The chemical problem at this site is how to grip a surface made mostly of loops, where acidic side chains and exposed backbone lie beside a few greasy residues. A binder has to cover the nonpolar parts without stranding polar groups. The target was a gammaproteobacterial gamma-glutamylcyclotransferase protein, and the binder a helical miniprotein of 79 residues. Every structure and effect here was computed, and none was measured.

Target sequence: MFYFAYGSNMLIARLAERVPSVRPAGRAWLVGHQLHFHLSGSDESGKCNVLHTGNDSDIVHGALYELDAERLDRLHAAEGPPYVFLELDVGTPDGVVRAATYRGRPEYLDDALVPFDWYRDFVTHGAREHGLPPDYVARLEGVTTWRDPDEQRAQHNRRILQHQATNVIRDPVRN

Starting binder: QTEKELADEWKKADADSKPEITLLLLDVIAKDAGISAKEFKEFFEKNGADQVTPDMSAEELVKHLISGARQLRLWKAAQ

Folding the sequences together gives this model.
């Protein structure tokens, strides 16, 4: 089964904290949707959500992972109550595929939210890792953020970003 | 001056005048949020000031400042 990730789970090192041994399956895109950082976590920072607009010019880019039933169950447990599981058609270079994804419940959406810097960086680094379009990555890099006032949480998440950067240097990936 | 009046002034201001109006917005937003204006200015300067640019919209600025006030209030309550 395919899983379409459009937020922090695009970064393999971040996803690996929740779901071991994921299999990347290339880039994909979801038509008729917009990416927003407006899903509320308990820390009142903005997390990613896909907002259905129905406009064919609205496109959310993301990554596909191939997951078995056990790994999908782990992912579903990790997403928790803020998200709803669904299956959507996503575009790929090889055609349209059916993929599992998660969309924020309406009661958790708040357009006043702004992401923490480390969370936005998970999304931008994940987008680069899967070779998403450069203009899309540039738009993600332009999203405003706040520095996380919780120093322990910031350090924990920054270590994940540093580990990913170190692994990219050691892996001979051409992107 | 109200938040709306200051946001309208910010929109009209040249780039050199915008930082002063941002500081006035911080005062009004802190008062409305029931937090210390001094603490919110310190929090903004440490955690969010580099994200404010003269080319952002006034609506984006106000959203960013309101989000920051909520972050400060939540952070302090967790201590």
């Amino acid at each position: 089964m395919f899983y379409f990730a459009y937020g922090s789970n695009m970064l393999i090192a971040r996803l690996a904290e929740r779901v071991p041994s994921v299999r990347p399956a290339g880039r994909a895109w979801l038509v008729g949707h917009q990416l927003h950082f407006h899903l509320s976590g308990s820390d009142e920072s903005g997390k990613c959500n896909v907002l259905h607009t129905g406009n064919d010019s609205d496109i959310v880019h993301g990554a596909l992972y191939e997951l078995d039933a056990e790994r999908l169950d782990r992912l579903h447990a990790a997403e928790g109550p803020p998200y709803v599981f669904l299956e959507l058609d996503v575009g790929t270079p090889d055609g349209v595929v059916r993929a599992a994804t998660y969309r924020g419940r309406p009661e958790y959406l708040d357009d006043a939210l702004v992401p923490f810097d480390w969370y936005r960086d998970f999304v931008t680094h994940g987008a680069r890792e899967h070779g998403l379009p450069p203009d899309y990555v540039a738009r993600l890099e332009g999203v405003t953020t706040w520095r996380d006032p919780d120093e322990q949480r910031a350090q924990h998440n920054r270590r994940i970003l540093q580990h990913q950067a170190t692994n990219v240097i050691r892996d001979p990936v051409r992107n | 001056q109200t938040e709306k009046e200051l946001a309208d002034e910010w929109k009209k201001a040249d780039a050199d005048s915008k930082p002063e109006i941002t500081l006035l917005l911080l005062d009004v937003i802190a008062k409305d949020a029931g937090i210390s204006a001094k603490e919110f200015k310190e929090f903004f300067e440490k955690n969010g000031a580099d994200q404010v640019t003269p080319d952002m919209s006034a609506e984006e600025l106000v959203k960013h400042l309101i989000s920051g006030a909520r972050q400060l209030r939540l952070w302090k309550a967790a201590q």

## Mutant 1: positions 63 and 67

The binder received tyrosine in place of Lys63 and valine in place of Ser67. On helix 4, the lysine had hydrogen-bonded to the target's Asp111 backbone and touched Ala112 and Val114, while the serine touched Val114. The pair yielded a looser predicted binder. No reliable pose emerged, so the cause stayed unclear.

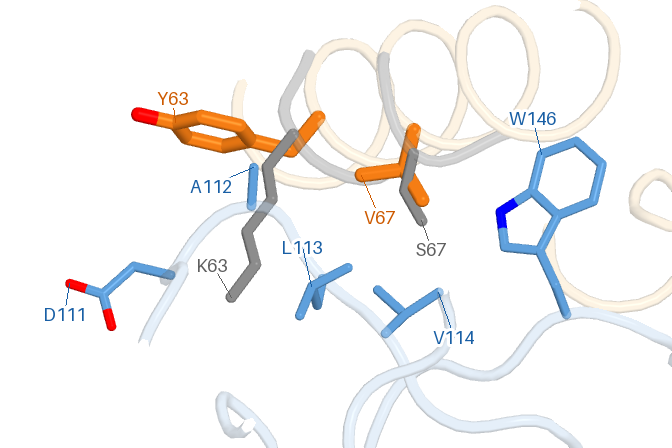
Tyr63 and Val67 near target Asp111, Ala112 and Val114, with old side chains gray, new ones orange and target residues blue. Each close-up shows one of several predicted models, with close polar atoms joined by dashes; the text goes by what most predictions agree on, which may be fewer bonds.

## Mutant 2: positions 46 and 70

Leucine went in place of Lys46, which grazed the target's Arg147, and phenylalanine in place of Arg70, which formed a salt bridge with its Asp110. The predicted effect on binding, against the starting design, was a reduction. The pose was uncertain, though losing the charge pair may have mattered.

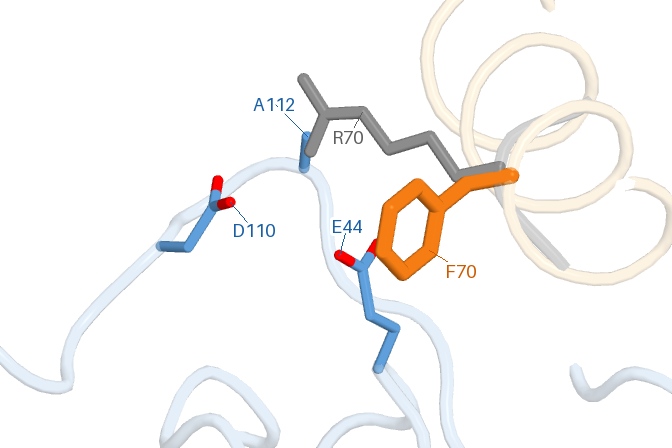
Phe70, overlaid on the earlier pose, near target Glu44, Asp110 and Ala112.

## Mutant 3: positions 67 and 70

This mutant had leucine in place of Ser67 and tyrosine in place of Arg70, which had met the target's Val114 and Asp110 respectively. The modelled complex was likely looser than the starting one. It had no dependable pose, and again an aromatic ring could not have replaced arginine's charge.

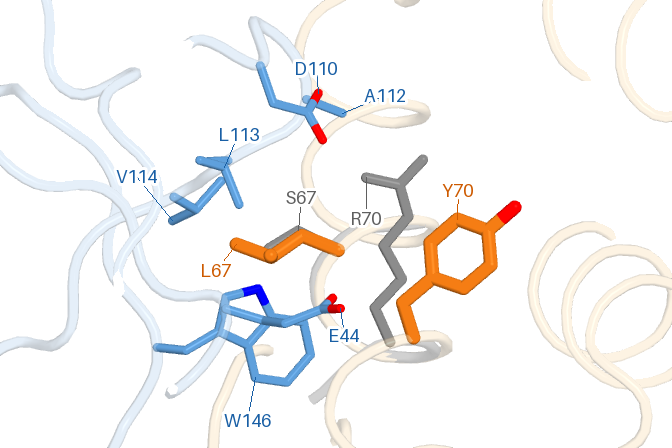
Leu67 and Tyr70, overlaid on the earlier pose, near target Asp110 and Val114.

## Mutant 4: position 48

Methionine went in place of Gly48, on helix 3 and only just within reach of the target's Trp146. What came out was a decline in predicted binding. Without a trustworthy pose, crowding was only a guess.

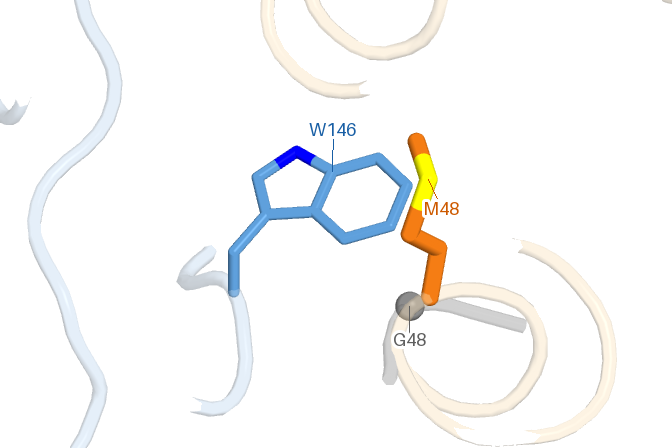
Met48, overlaid on the earlier pose, near target Trp146.

## Mutant 5: positions 9 and 67

The swaps were lysine in place of Glu9, which had no lasting target contact, and tryptophan in place of Ser67, which touched only the target's Val114. Recognition was predicted to improve, and both were kept. Trp67 hydrogen-bonded to the target's Glu44 backbone and lay against Ser45, Leu113, Val114, Phe116 and Trp146. An indole offers a broad nonpolar face plus a hydrogen-bond donor, which plausibly suited this mixed patch. Lys9 made no steady contact, though this mutant did not separate the swaps.

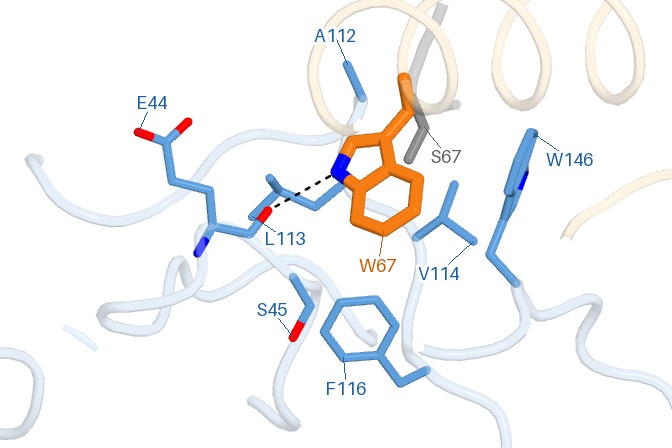
Trp67 among target Glu44, Leu113, Val114, Phe116 and Trp146.

## Mutant 6: positions 7 and 47

Leucine went in place of Ala7, outside the interface, and tyrosine in place of Asn47, which rested on the target's Trp146 and Arg147 and bonded backbone to backbone with the latter. These yielded a tighter predicted binder and were carried forward. Tyr47 kept those contacts, reached the target's Asp148 and Pro149, and hydrogen-bonded to Glu151. Covering more loop probably helped, although Leu7 could have contributed indirectly.

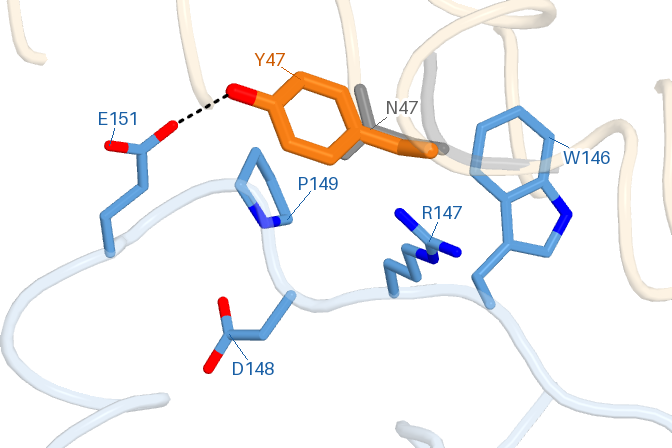
Tyr47 along target Trp146 through Pro149, with Glu151.

## Mutant 7: positions 51 and 63

Tryptophan went in place of Gln51, hydrogen-bonded to the target's Thr145, and isoleucine in place of Lys63, bonded to its Asp111 and Leu113 backbone. Against the best design so far, the predicted effect was a large reduction. Trp51 found no steady partner and Ile63 touched only the target's Ala112, so lost hydrogen bonds were a likely cause.

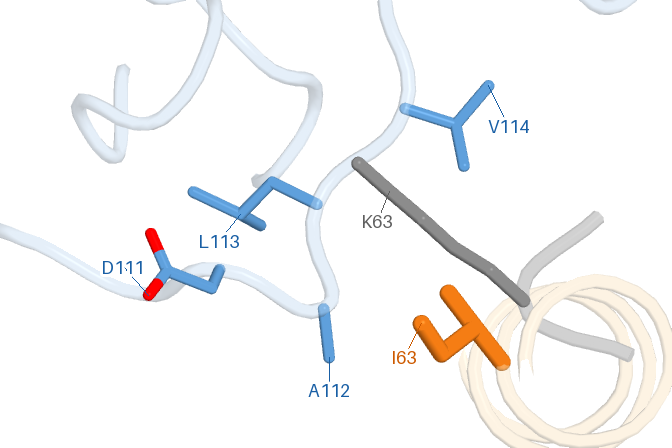
Ile63 beside target Asp111 through Val114.

## Mutant 8: positions 63 and 71

This mutant had histidine in place of Lys63 and glutamate in place of Gln71, whose original side chains bonded to target backbone at Asp111 and Leu113, and at Asp43, respectively. The predicted complex was likely much looser than with the best design so far. No pose was convincing, but histidine lacks lysine's reach, and glutamate may have been repelled by nearby acids.

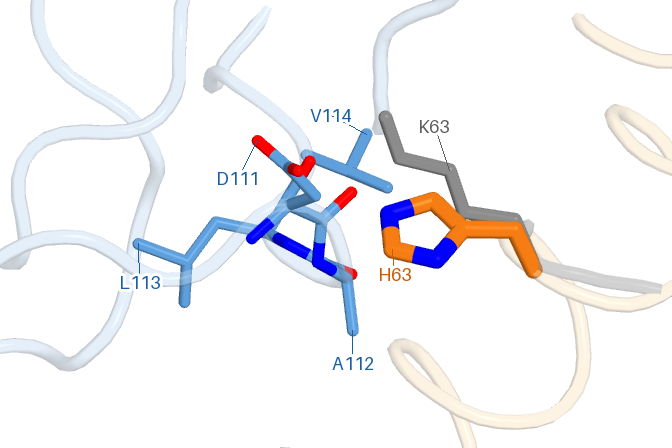
His63, overlaid on the earlier pose, beside target Asp111 through Val114.

## Mutant 9: positions 44 and 56

Leucine went in place of the binder's Phe44, which leaned on the target's Trp146, and tryptophan in place of Met56, a loop residue brushing its Thr144. The result was a steep decline in predicted binding. Leu44 still met Trp146, Trp56 had no steady contact, and several neighbouring interactions vanished. Either swap might have disturbed the binder's own packing.

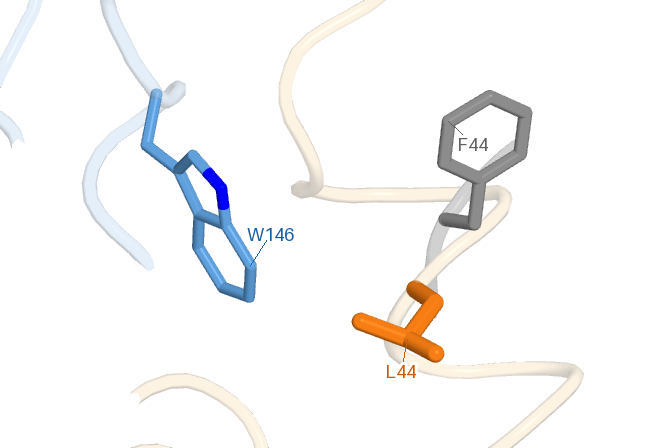
Leu44 against target Trp146.

## Mutant 10: positions 64 and 71

Valine went in place of His64, which hydrogen-bonded to the target's Thr145 and Trp146, and tyrosine in place of Gln71, bonded to its Asp43 backbone. Recognition was predicted to continue essentially unaltered, and neither was kept. Val64 retained only packing, while Tyr71 lay on the target's Glu44, Phe116 and Pro149 and bonded to Arg153. Gains at one position may have offset losses at the other.

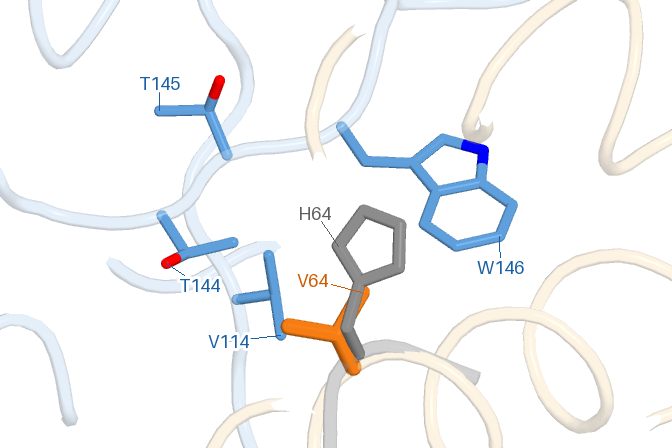
Val64 near target Thr144, Thr145 and Trp146.

## Mutant 11: positions 10 and 27

The swaps were phenylalanine in place of Trp10 and glutamate in place of Asp27, on helices 1 and 2, neither steadily touching the target. They yielded a tighter predicted binder and were retained. The new residues also stayed clear. The binder's His64 traded some bonds for contacts with the target's Val114 and Thr144, but this did not clearly explain the gain.

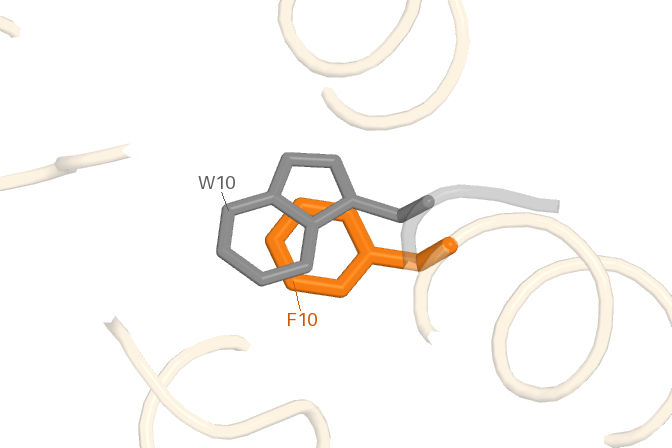
Phe10, with no target residue close enough to draw.

## Mutant 12: positions 63 and 74

Glutamate went in place of Lys63, which held the target's Asp111 to Val114 loop, and tyrosine in place of Leu74, which rested on its Glu44. The predicted effect was a reduction in binding. Tyr74 added a hydrogen bond to the target's Ser42 backbone, but Glu63 lost all steady contact. A carboxylate cannot donate to backbone carbonyls, which may have outweighed that addition.

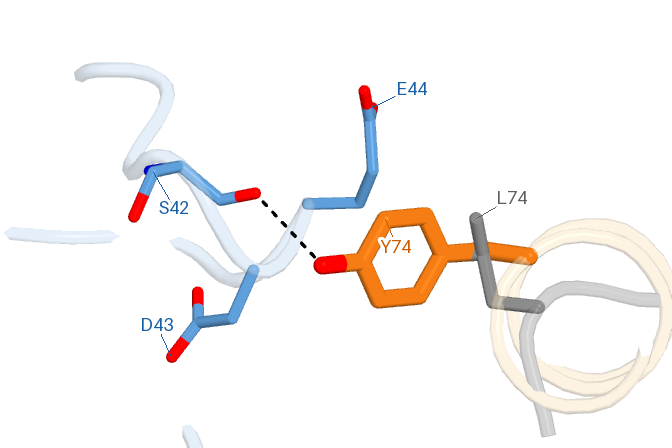
Tyr74 beside target Ser42, Asp43 and Glu44.

## Mutant 13: position 64

The only swap was leucine in place of His64, which hydrogen-bonded to the target's Thr144 and Trp146. The modelled complex was likely far looser than with the best design so far. Leu64 packed there without those bonds, and the binder's Lys63 lost part of its hold. Histidine's polar ring apparently mattered, with the earlier valine perhaps cushioned by Tyr71.

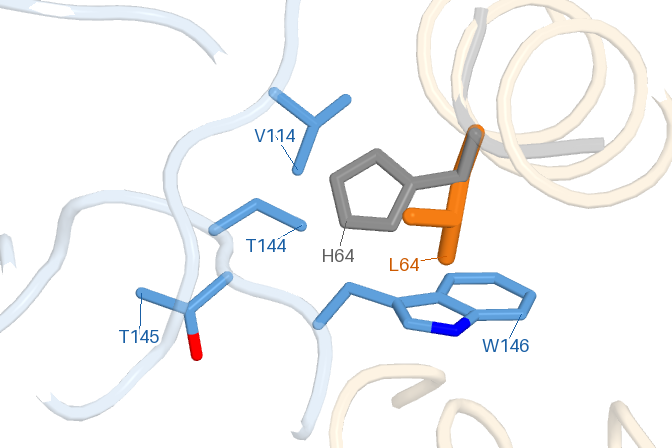
Leu64 near target Val114, Thr144 and Trp146.

## Mutant 14: position 67

Serine went back in place of Trp67, which spanned the target's Glu44, Ser45, Leu113, Val114, Phe116 and Trp146. What followed was a decline in predicted binding. Of those partners, serine reached only Val114, and this lone swap supported a contribution from the indole itself.

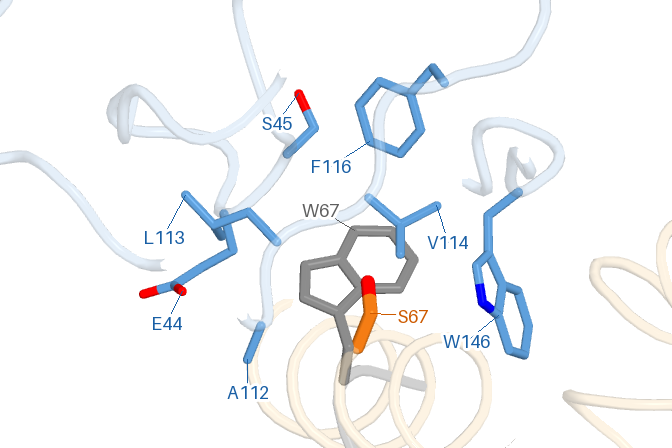
Ser67 near target Val114, Phe116 and Trp146.

## Mutant 15: position 49

Glycine went in place of Ala49, a helix 3 residue without steady target contact. Recognition was predicted to improve, and the swap was kept. Gly49 made no steady contact either, and the binder's Gln51 and His64 actually lost some, so the contacts left this gain unexplained.

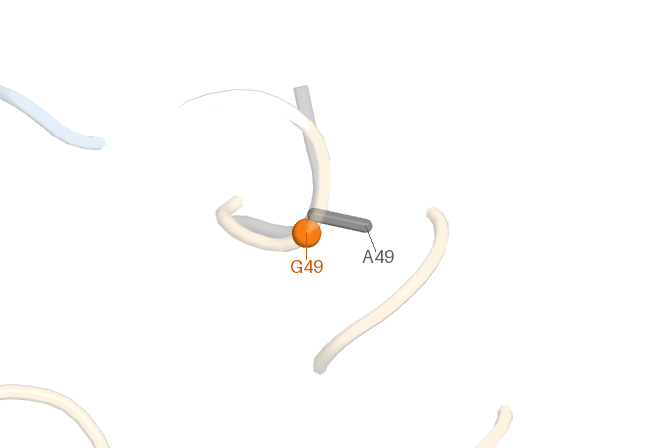
Gly49, with no target residue close enough to draw.

## Mutant 16: position 67

Glutamine in place of Trp67, which covered the patch around the target's Val114, yielded a much looser predicted binder. Gln67 bonded to the target's Glu44 and Val114 backbone but no longer reached Ser45 or Phe116. An extra hydrogen bond apparently could not replace the ring's coverage.

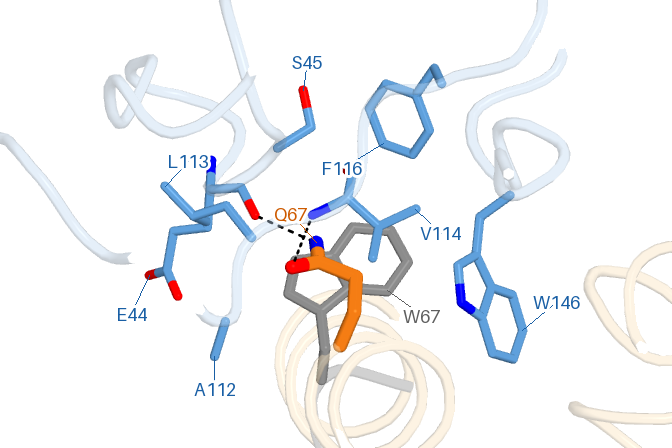
Gln67 near target Glu44, Val114 and Phe116.

## Mutant 17: positions 64 and 67

This mutant combined leucine in place of His64, bonded to the target's Thr144 and Trp146, with glutamine in place of Trp67, spread over the adjoining patch. The predicted effect was a large reduction, as with each alone. Leu64 touched only the target's Trp146, and Gln67 kept its two backbone bonds but packed only on Val114. Neither seemed to compensate for the other.

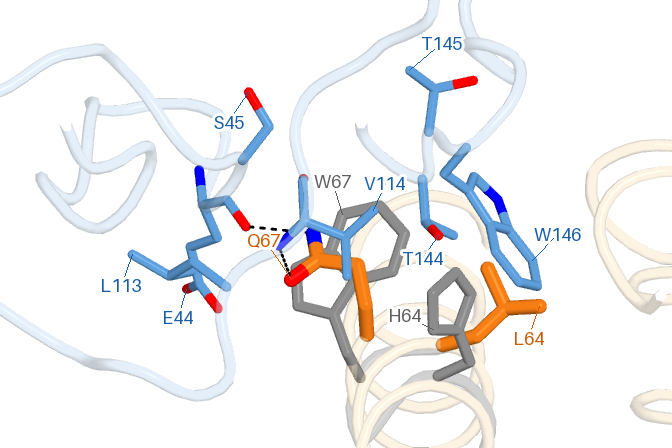
Leu64 and Gln67 near target Glu44, Val114 and Trp146.

## Mutant 18: position 67

Asparagine went in place of Trp67, which linked the target's Glu44 strand to the Val114 and Trp146 loops. The modelled complex was likely far looser than with the best design so far. Asn67 touched and bonded only to Val114. Size was probably not the whole story, since serine had cost less than either amide, though in a slightly different binder.

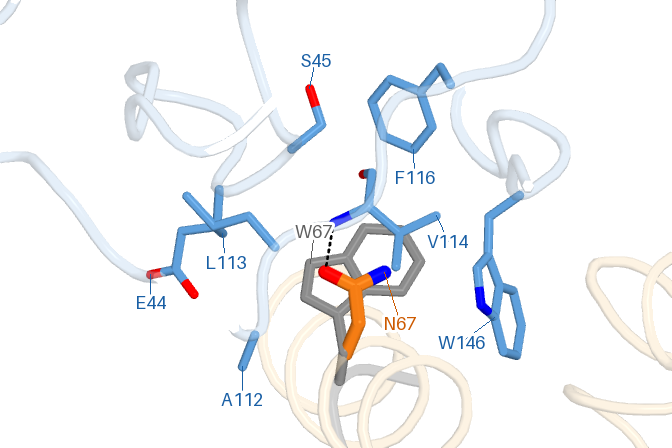
Asn67 near target Glu44, Val114 and Trp146.

## What this target wants

The overall best was mutant 15, predicted to bind far better than the start. It carried Leu7, Lys9, Phe10, Glu27, Tyr47, Gly49 and Trp67.

Final binder: QTEKELLDKFKKADADSKPEITLLLLEVIAKDAGISAKEFKEFFEKYGGDQVTPDMSAEELVKHLIWGARQLRLWKAAQ

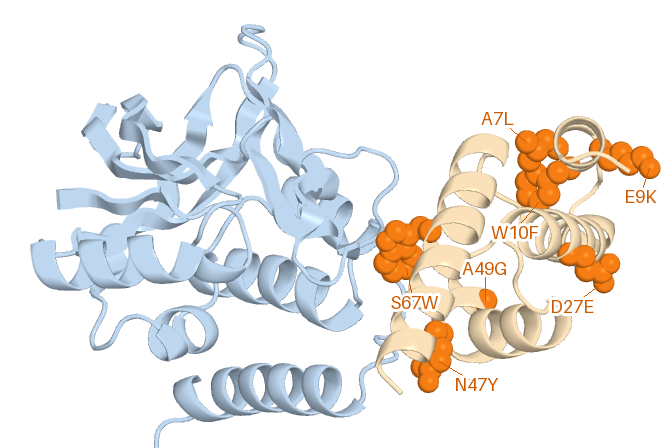
The final complex, with the target pale blue, the binder pale orange and changed side chains as orange spheres.

On binder helix 4, the predictions favored tryptophan at 67, covering the target's Leu113, Val114, Phe116 and Trp146 while bonding to the Glu44 backbone. They favored histidine at 64 for hydrogen bonds to the target's Thr144 and Trp146, and a long, positive donor at 63 for its Asp111 and Leu113 backbone, though Lys63 was never swapped alone.

On helix 3, the favored design set aromatics at 43, 44 and 47 against the target's Trp146 to Pro149 loop, with Asp50 pairing with its Arg147 and Gln51 bonding to Thr145. The predictions argued against serine or amides at 67, leucine at 64 and methionine at 48. More tentatively, they disfavored replacing Lys63 or Arg70, or putting an acid at 71.